Substitutions in a minibinder against cytochrome c oxidase subunit VIb

The starting design is a 64-residue helical minibinder that rests its second and third helices against the target, subunit VIb of cytochrome c oxidase from leotiomyceta. All structures and binding effects described here are model predictions, and experiments might show something different.

Target sequence: MGLFSSSQTQTKPPQPEASKDGGFIAPDRTARAQCWEGRDAFFACLEKNGIIDSVREDKKAREQCAPELAQFEKTCASSWVTYFKKRRVMEYQRDLTIKKLSAQGVQGQP

Starting design: NVMEEALKKGQTVLENPSPENQDELVALLAKVDEEEEDMDDFEEFAKAMTKILDKIIAKMAAQQ

Predicted structure:
Amino acid sequence: MGLFSSSQTQTKPPQPEASKDGGFIAPDRTARAQCWEGRDAFFACLEKNGIIDSVREDKKAREQCAPELAQFEKTCASSWVTYFKKRRVMEYQRDLTIKKLSAQGVQGQP
Amino acid sequence: NVMEEALKKGQTVLENPSPENQDELVALLAKVDEEEEDMDDFEEFAKAMTKILDKIIAKMAAQQ
Repeated sequence: MGLFSSSQTQTKPPQPEASKDGGFIAPDRTARAQCWEGRDAFFACLEKNGIIDSVREDKKAREQCAPELAQFEKTCASSWVTYFKKRRVMEYQRDLTIKKLSAQGVQGQP
Repeated sequence: NVMEEALKKGQTVLENPSPENQDELVALLAKVDEEEEDMDDFEEFAKAMTKILDKIIAKMAAQQ
């Protein structure tokens, strides 16, 4: 019972503070911060909808996550949008690499 | 700087896509997100890193 609650490790909890009531007005926000927020909202929507590769499944992403994608594209330069989408795909490929090595029985070697 | 380190690590991943190299790249990219860099520098980085990522993605897809 006293183990570390390494529970659930969903280390990507985009859980904004629960309190909200107009605290969003921040005239000193930078374009970078707006872009990062748009990115995170779009990727959170992809995750909710089970979309991993939004470049290959662009039509599905546009159907399921239209408002989030529109905001992401509005707040980031197009080269930044492309970069973040491709980066997410590479991160997925990393997960496949780890699974592939586990399937080859790397653990337990002498 | 972190952007330069990430570009160099991306080339390393392209040449040798081990899990360790991929994890280091992911960590460096997260660090770039946290650094306060000039937006023109980030634009140049995003374009360069995208080219490397495209090659990594294509190489890994071909090996599946």

On binder helix 2, V26 lies against target M90, E91 and R94, D23 pairs with target R94, and D33 forms salt bridges with target R39 and R87. On helix 3, F42 sits among the target's aromatic W36, W80, Y83 and F84, while A46, L53 and I57 follow a target helix from W80 to Q93. Every substitution is in the binder, and each variant is compared with the template, the best design so far.

The first variant, E37→H with Q64→L, is predicted to be harmless but no improvement. Loop position 37 goes from grazing target R32 to having no stable contact. The terminal leucine finds target Q93 and L96, which the glutamine did not hold, but the pair brings no net benefit. The starting design remains the template.

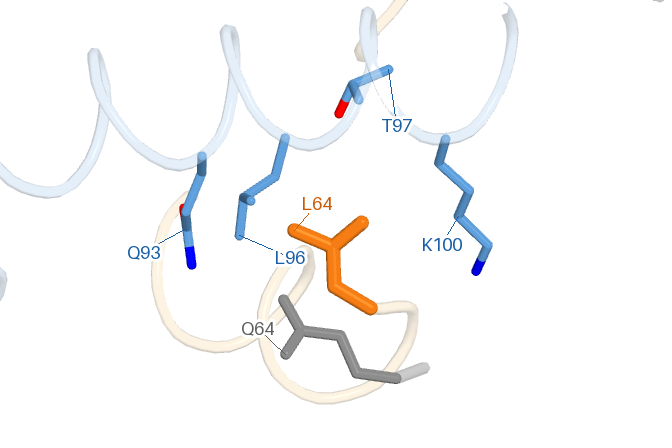
Q64→L near target Q93, L96, T97 and K100, with the old side chain gray, the new one orange and target residues blue. Dashes in these pictures mark polar contacts in a single prediction; some don't hold up in repeat predictions, and the text doesn't count them.

D33→Y with F45→Q is expected to give a weaker binder. Tyrosine reaches target W36, W80 and F84 but gives up the aspartate's salt bridges to R39 and R87. Glutamine loses the phenylalanine's contact with target Y83, and binder F42 and A46 also leave that ring. Either loss could account for the result.

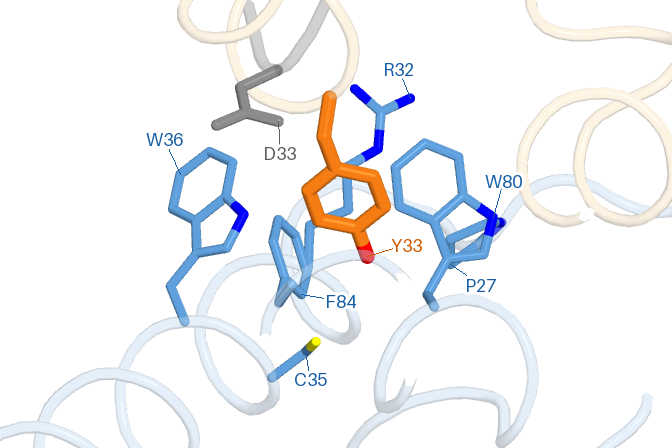
D33→Y near target R32, W36, W80 and F84, with the old binder laid onto the new pose.

The calculation favors D23→N with E37→L. Asparagine replaces the salt bridge to target R94 with a hydrogen bond, while leucine only brushes target R32, as the glutamate did. Elsewhere, binder E36 gains a salt bridge to target R29 and binder M39 meets target D28. The benefit may come from this adjustment around the loop, though neither substitution can be credited alone. Both enter the template.

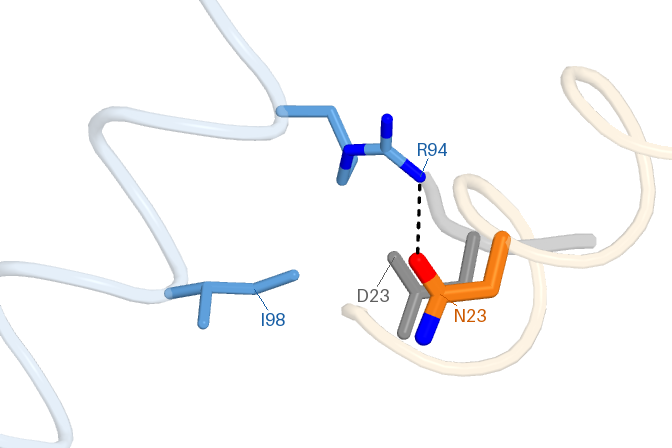
D23→N beside target R94 and I98.

N23→H with L53→W is predicted to be very harmful. Histidine keeps the hydrogen bond to target R94 and adds contact with P110. Tryptophan touches the same target residues as leucine, Y83, K86, R87 and M90, but binder I57 loses its contacts with K86 and M90 and its hydrogen bond to Q93. The larger ring may be propping the helix away from the target.

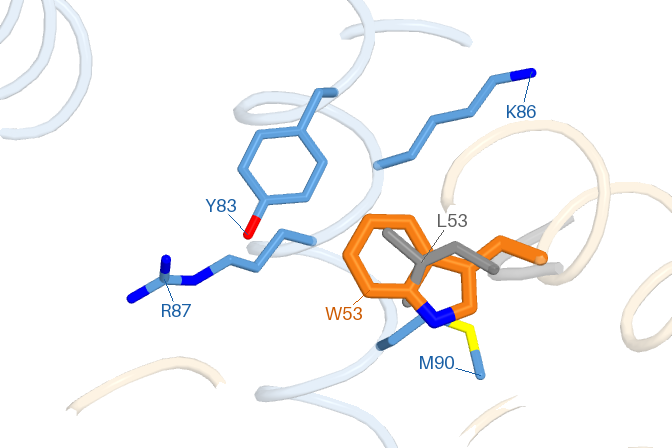
L53→W among target Y83, K86, R87 and M90.

With L29→I and E36→D, the prediction is essentially unchanged. Isoleucine still leans on target R87, though the backbone hydrogen bond goes, and the shorter aspartate loses the salt bridge to target R29. Neither polar contact appears essential. The template is kept.

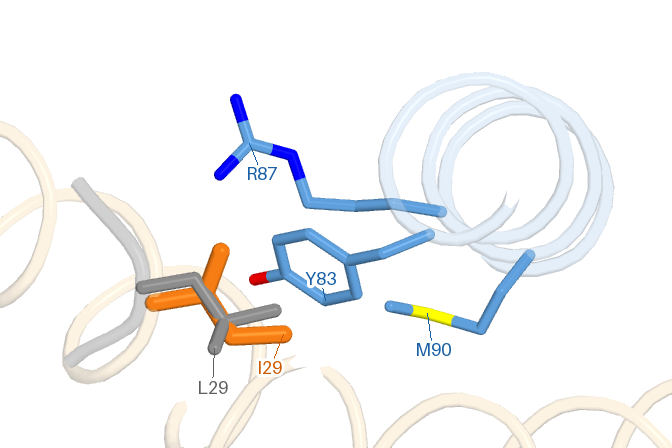
L29→I beside target Y83, R87 and M90.

E34→D with L53→W is expected to bind much more weakly. Position 34 stays at the fringe of target R32, and tryptophan again keeps the leucine's neighbors. Binder I57 loses its hold on target Q93, and binder L29 its hydrogen bond to R87. Two large setbacks now share L53→W, which suggests that this site lacks room for tryptophan.

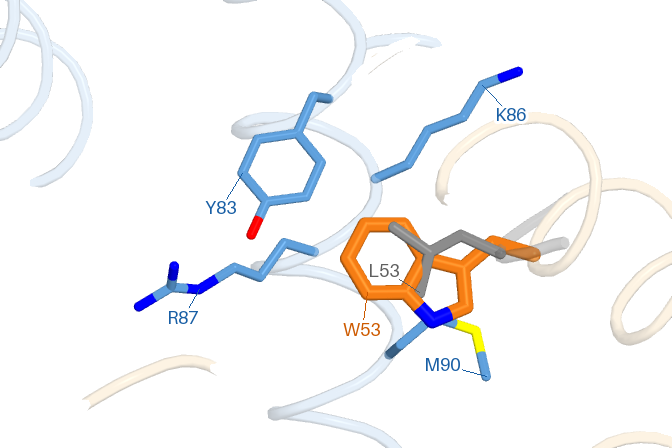
L53→W with target Y83, K86, R87 and M90 around it.

A30→Q with D33→M is disfavored by the calculation. Position 30 hardly reaches target R87 in either form. Methionine, like tyrosine earlier, exchanges the salt bridges to R39 and R87 for contact with target W36, W80 and F84, and binder F42 loses W36. Nonpolar contact seems a poor replacement for a carboxylate between two arginines.

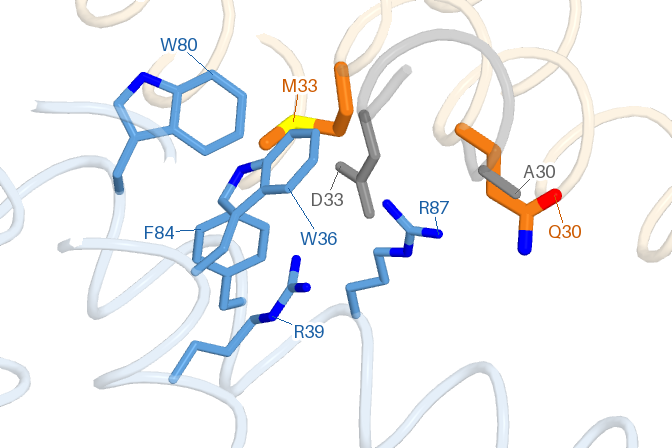
D33→M and A30→Q near target W36, R39, W80, F84 and R87.

The calculation strongly disfavors V26→E with F42→I. Glutamate gains a salt bridge to target R94, but loses M90 and brings its negative charge close to E91. Isoleucine keeps only W80 from the aromatic cluster that the phenylalanine touched. Charge repulsion and a poorly filled cluster are both plausible causes.

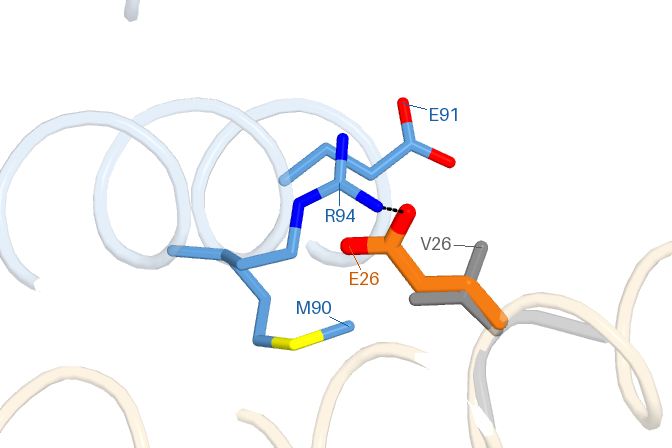
V26→E facing target M90, E91 and R94.

A weaker binder is expected from V26→I with I56→N. Although only one carbon larger than valine, isoleucine retains target E91 while losing M90 and R94, suggesting that shape matters here. Position 56 is peripheral before and after, but its neighbor I57 stops resting against target Q93, so the asparagine may contribute too.

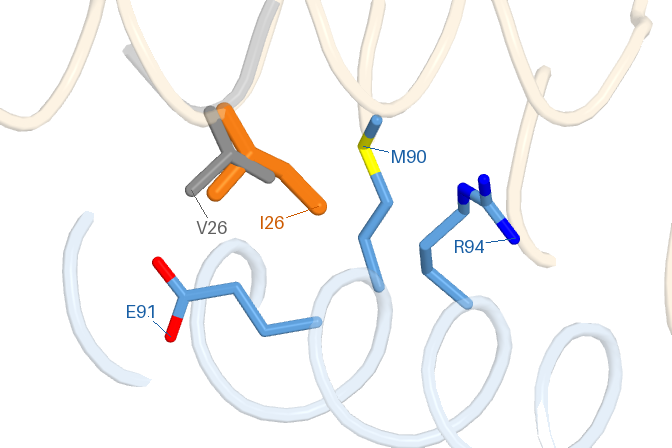
V26→I next to target M90, E91 and R94.

E34→R with I57→V is predicted to be harmless, with no gain to carry forward. The charge reversal falls at a position that scarcely meets target R32. Valine loses target K86 but keeps V89, M90 and Q93, so a smaller branched side chain appears sufficient.

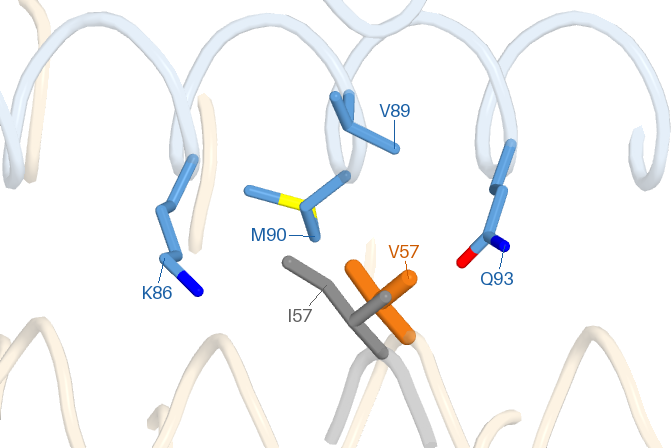
I57→V against target K86, V89, M90 and Q93.

D33→W with D54→Q is predicted to be severely harmful. The model cannot place this variant reliably, so its new contacts are unknown. It removes the carboxylates that paired with target R39 and R87 (from D33) and K86 (from D54), probably a poor match for such a positive surface.

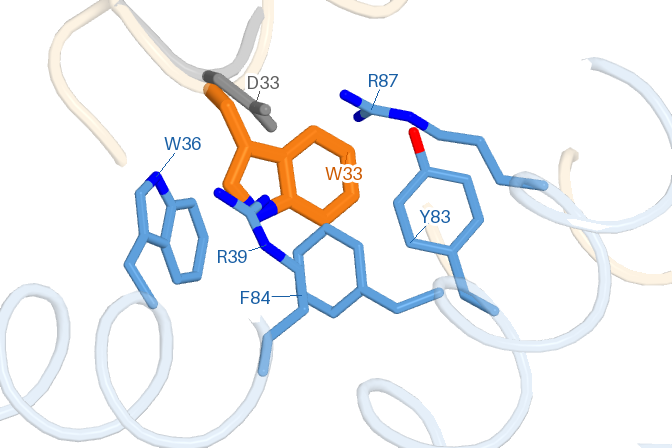
D33→W near target W36, R39, Y83, F84 and R87, with the variant laid onto the earlier design's pose.

E36→Q with A46→W is also expected to be a far weaker binder, and again no trustworthy arrangement emerges. Glutamine cannot keep the salt bridge to target R29, but that bridge was lost earlier without a net penalty. The likelier cause is crowding by tryptophan where alanine sat close against target W80 and Y83.

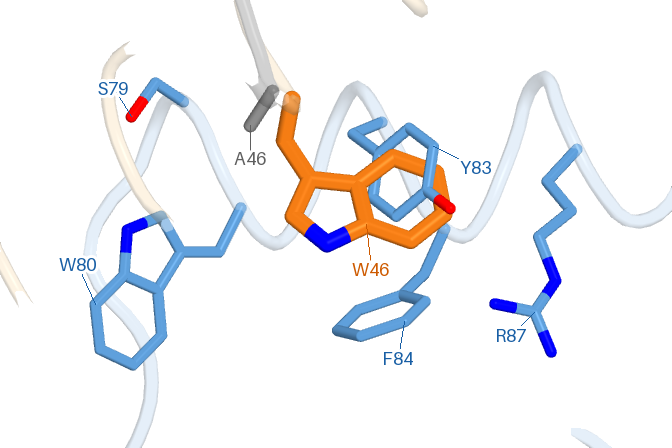
A46→W near target S79, W80, Y83, F84 and R87, with the variant laid onto the earlier design's pose.

M39→F with A58→P is predicted to be helpful. Phenylalanine keeps the methionine's contacts with target D28 and W80 and adds A31, perhaps covering this edge of the aromatic patch more fully. Position 58 has no lasting target contact, but proline tends to bend a helix, and the nearby contacts shift: binder I57 leaves target Q93, while binder M60 gains M90 and R94. Binder Q22 also gains a hydrogen bond to target T97. Either substitution could be responsible, and both join the template.

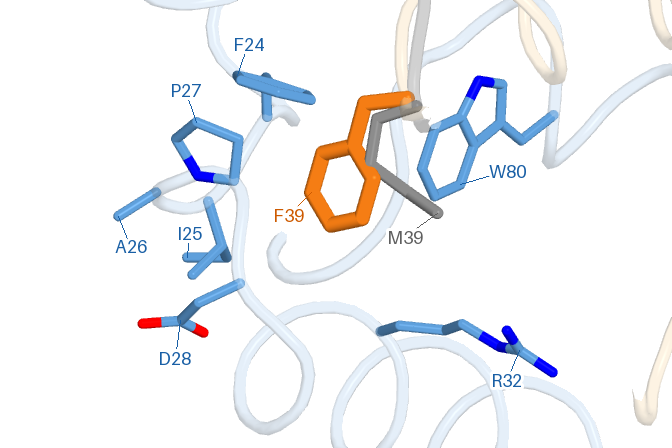
M39→F near target F24, P27, D28, R32 and W80, with the old binder laid onto the new pose.

L29→K with D33→S is heavily disfavored by the calculation. Serine hydrogen-bonds to target R87 but forms neither of the aspartate's salt bridges. Lysine lies along target Y83 and R87, adding positive charge beside an arginine that has just lost its acidic partner. Since serine is small, bulk alone seems unable to explain the setbacks at position 33.

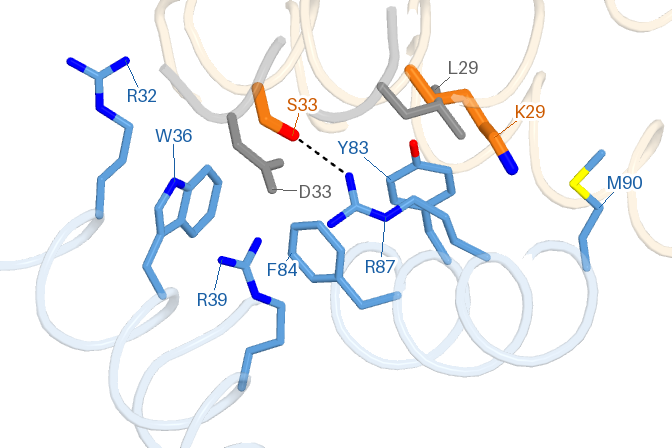
D33→S and L29→K near target R32, W36, R39, Y83, R87 and M90.

A much weaker binder is expected from A46→H with A61→F. Position 61 remains marginal to target Q93. Histidine adds target F84 to the alanine's W80 and Y83, yet binder Q22 and D33 lose hydrogen bonds and F39 leaves target D28. As with tryptophan, a ring at 46 may force the binder to shift.

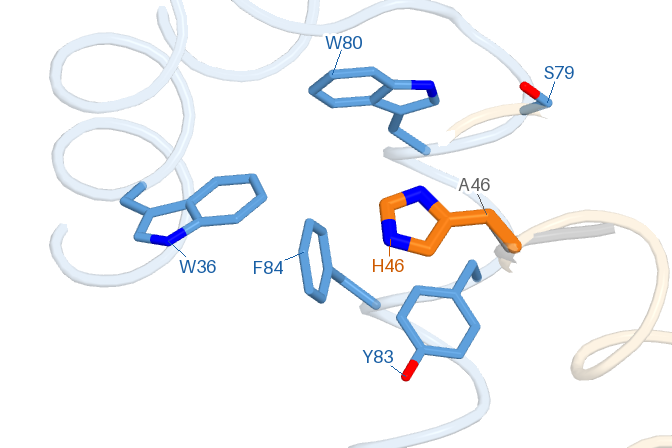
A46→H among target W36, S79, W80, Y83 and F84.

Q22→W with E43→N is predicted to do substantial harm. Tryptophan still touches target R94 and T97 but loses the hydrogen bond to T97, and binder P19 comes away from T97 and L101, possibly displaced by the ring. Asparagine gains a hydrogen bond to target S79, which the glutamate only skimmed, but this does not rescue the pair.

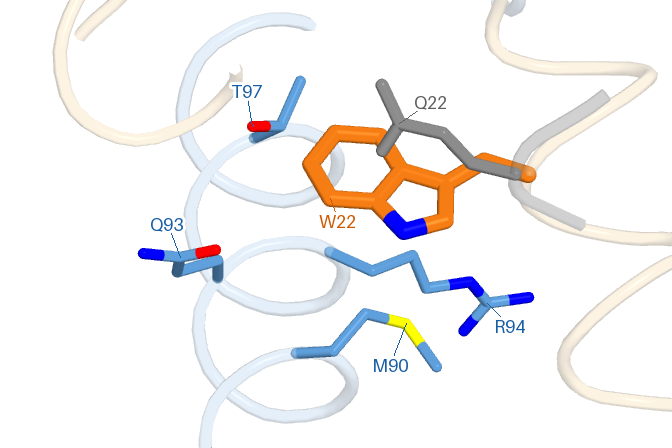
Q22→W beside target M90, Q93, R94 and T97.

The best design overall carries D23→N, E37→L, M39→F and A58→P. It is expected to be a much stronger binder than the starting design, and its interface is modelled with confidence.

Final design: NVMEEALKKGQTVLENPSPENQNELVALLAKVDEEELDFDDFEEFAKAMTKILDKIIPKMAAQQ

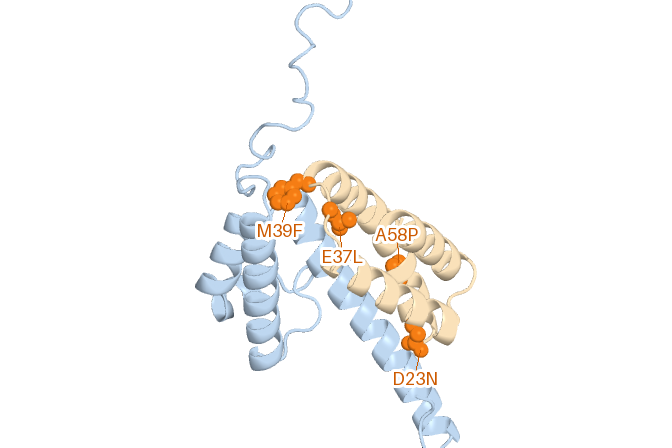
The whole final complex, with the target pale blue, the binder pale orange and side chains that differ from the start as orange spheres.

For this target, the predictions favor acidic side chains facing its basic residues. The evidence is strongest for binder D33 between target R39 and R87, since every variant replacing it fares worse, and weaker for D54 beside K86. The target's aromatic patch of W36, W80, Y83 and F84 is best served by phenylalanines at binder positions 39, 42 and 45 with a small alanine at 46. Toward target M90, the preferred binder residues are compact and nonpolar: valine at 26, leucine at 53 and isoleucine or valine at 57. Polar Q22 and N23 supply hydrogen bonds to target T97 and R94, while peripheral position 34 appears tolerant.

The calculation argues against bulky rings at binder positions 22, 46 and 53, an acid at 26 beside target E91, and a lysine at 29 beside target R87. These preferences are inferred from paired substitutions, but together they suggest that matching shape and charge counts for more than touching additional target residues.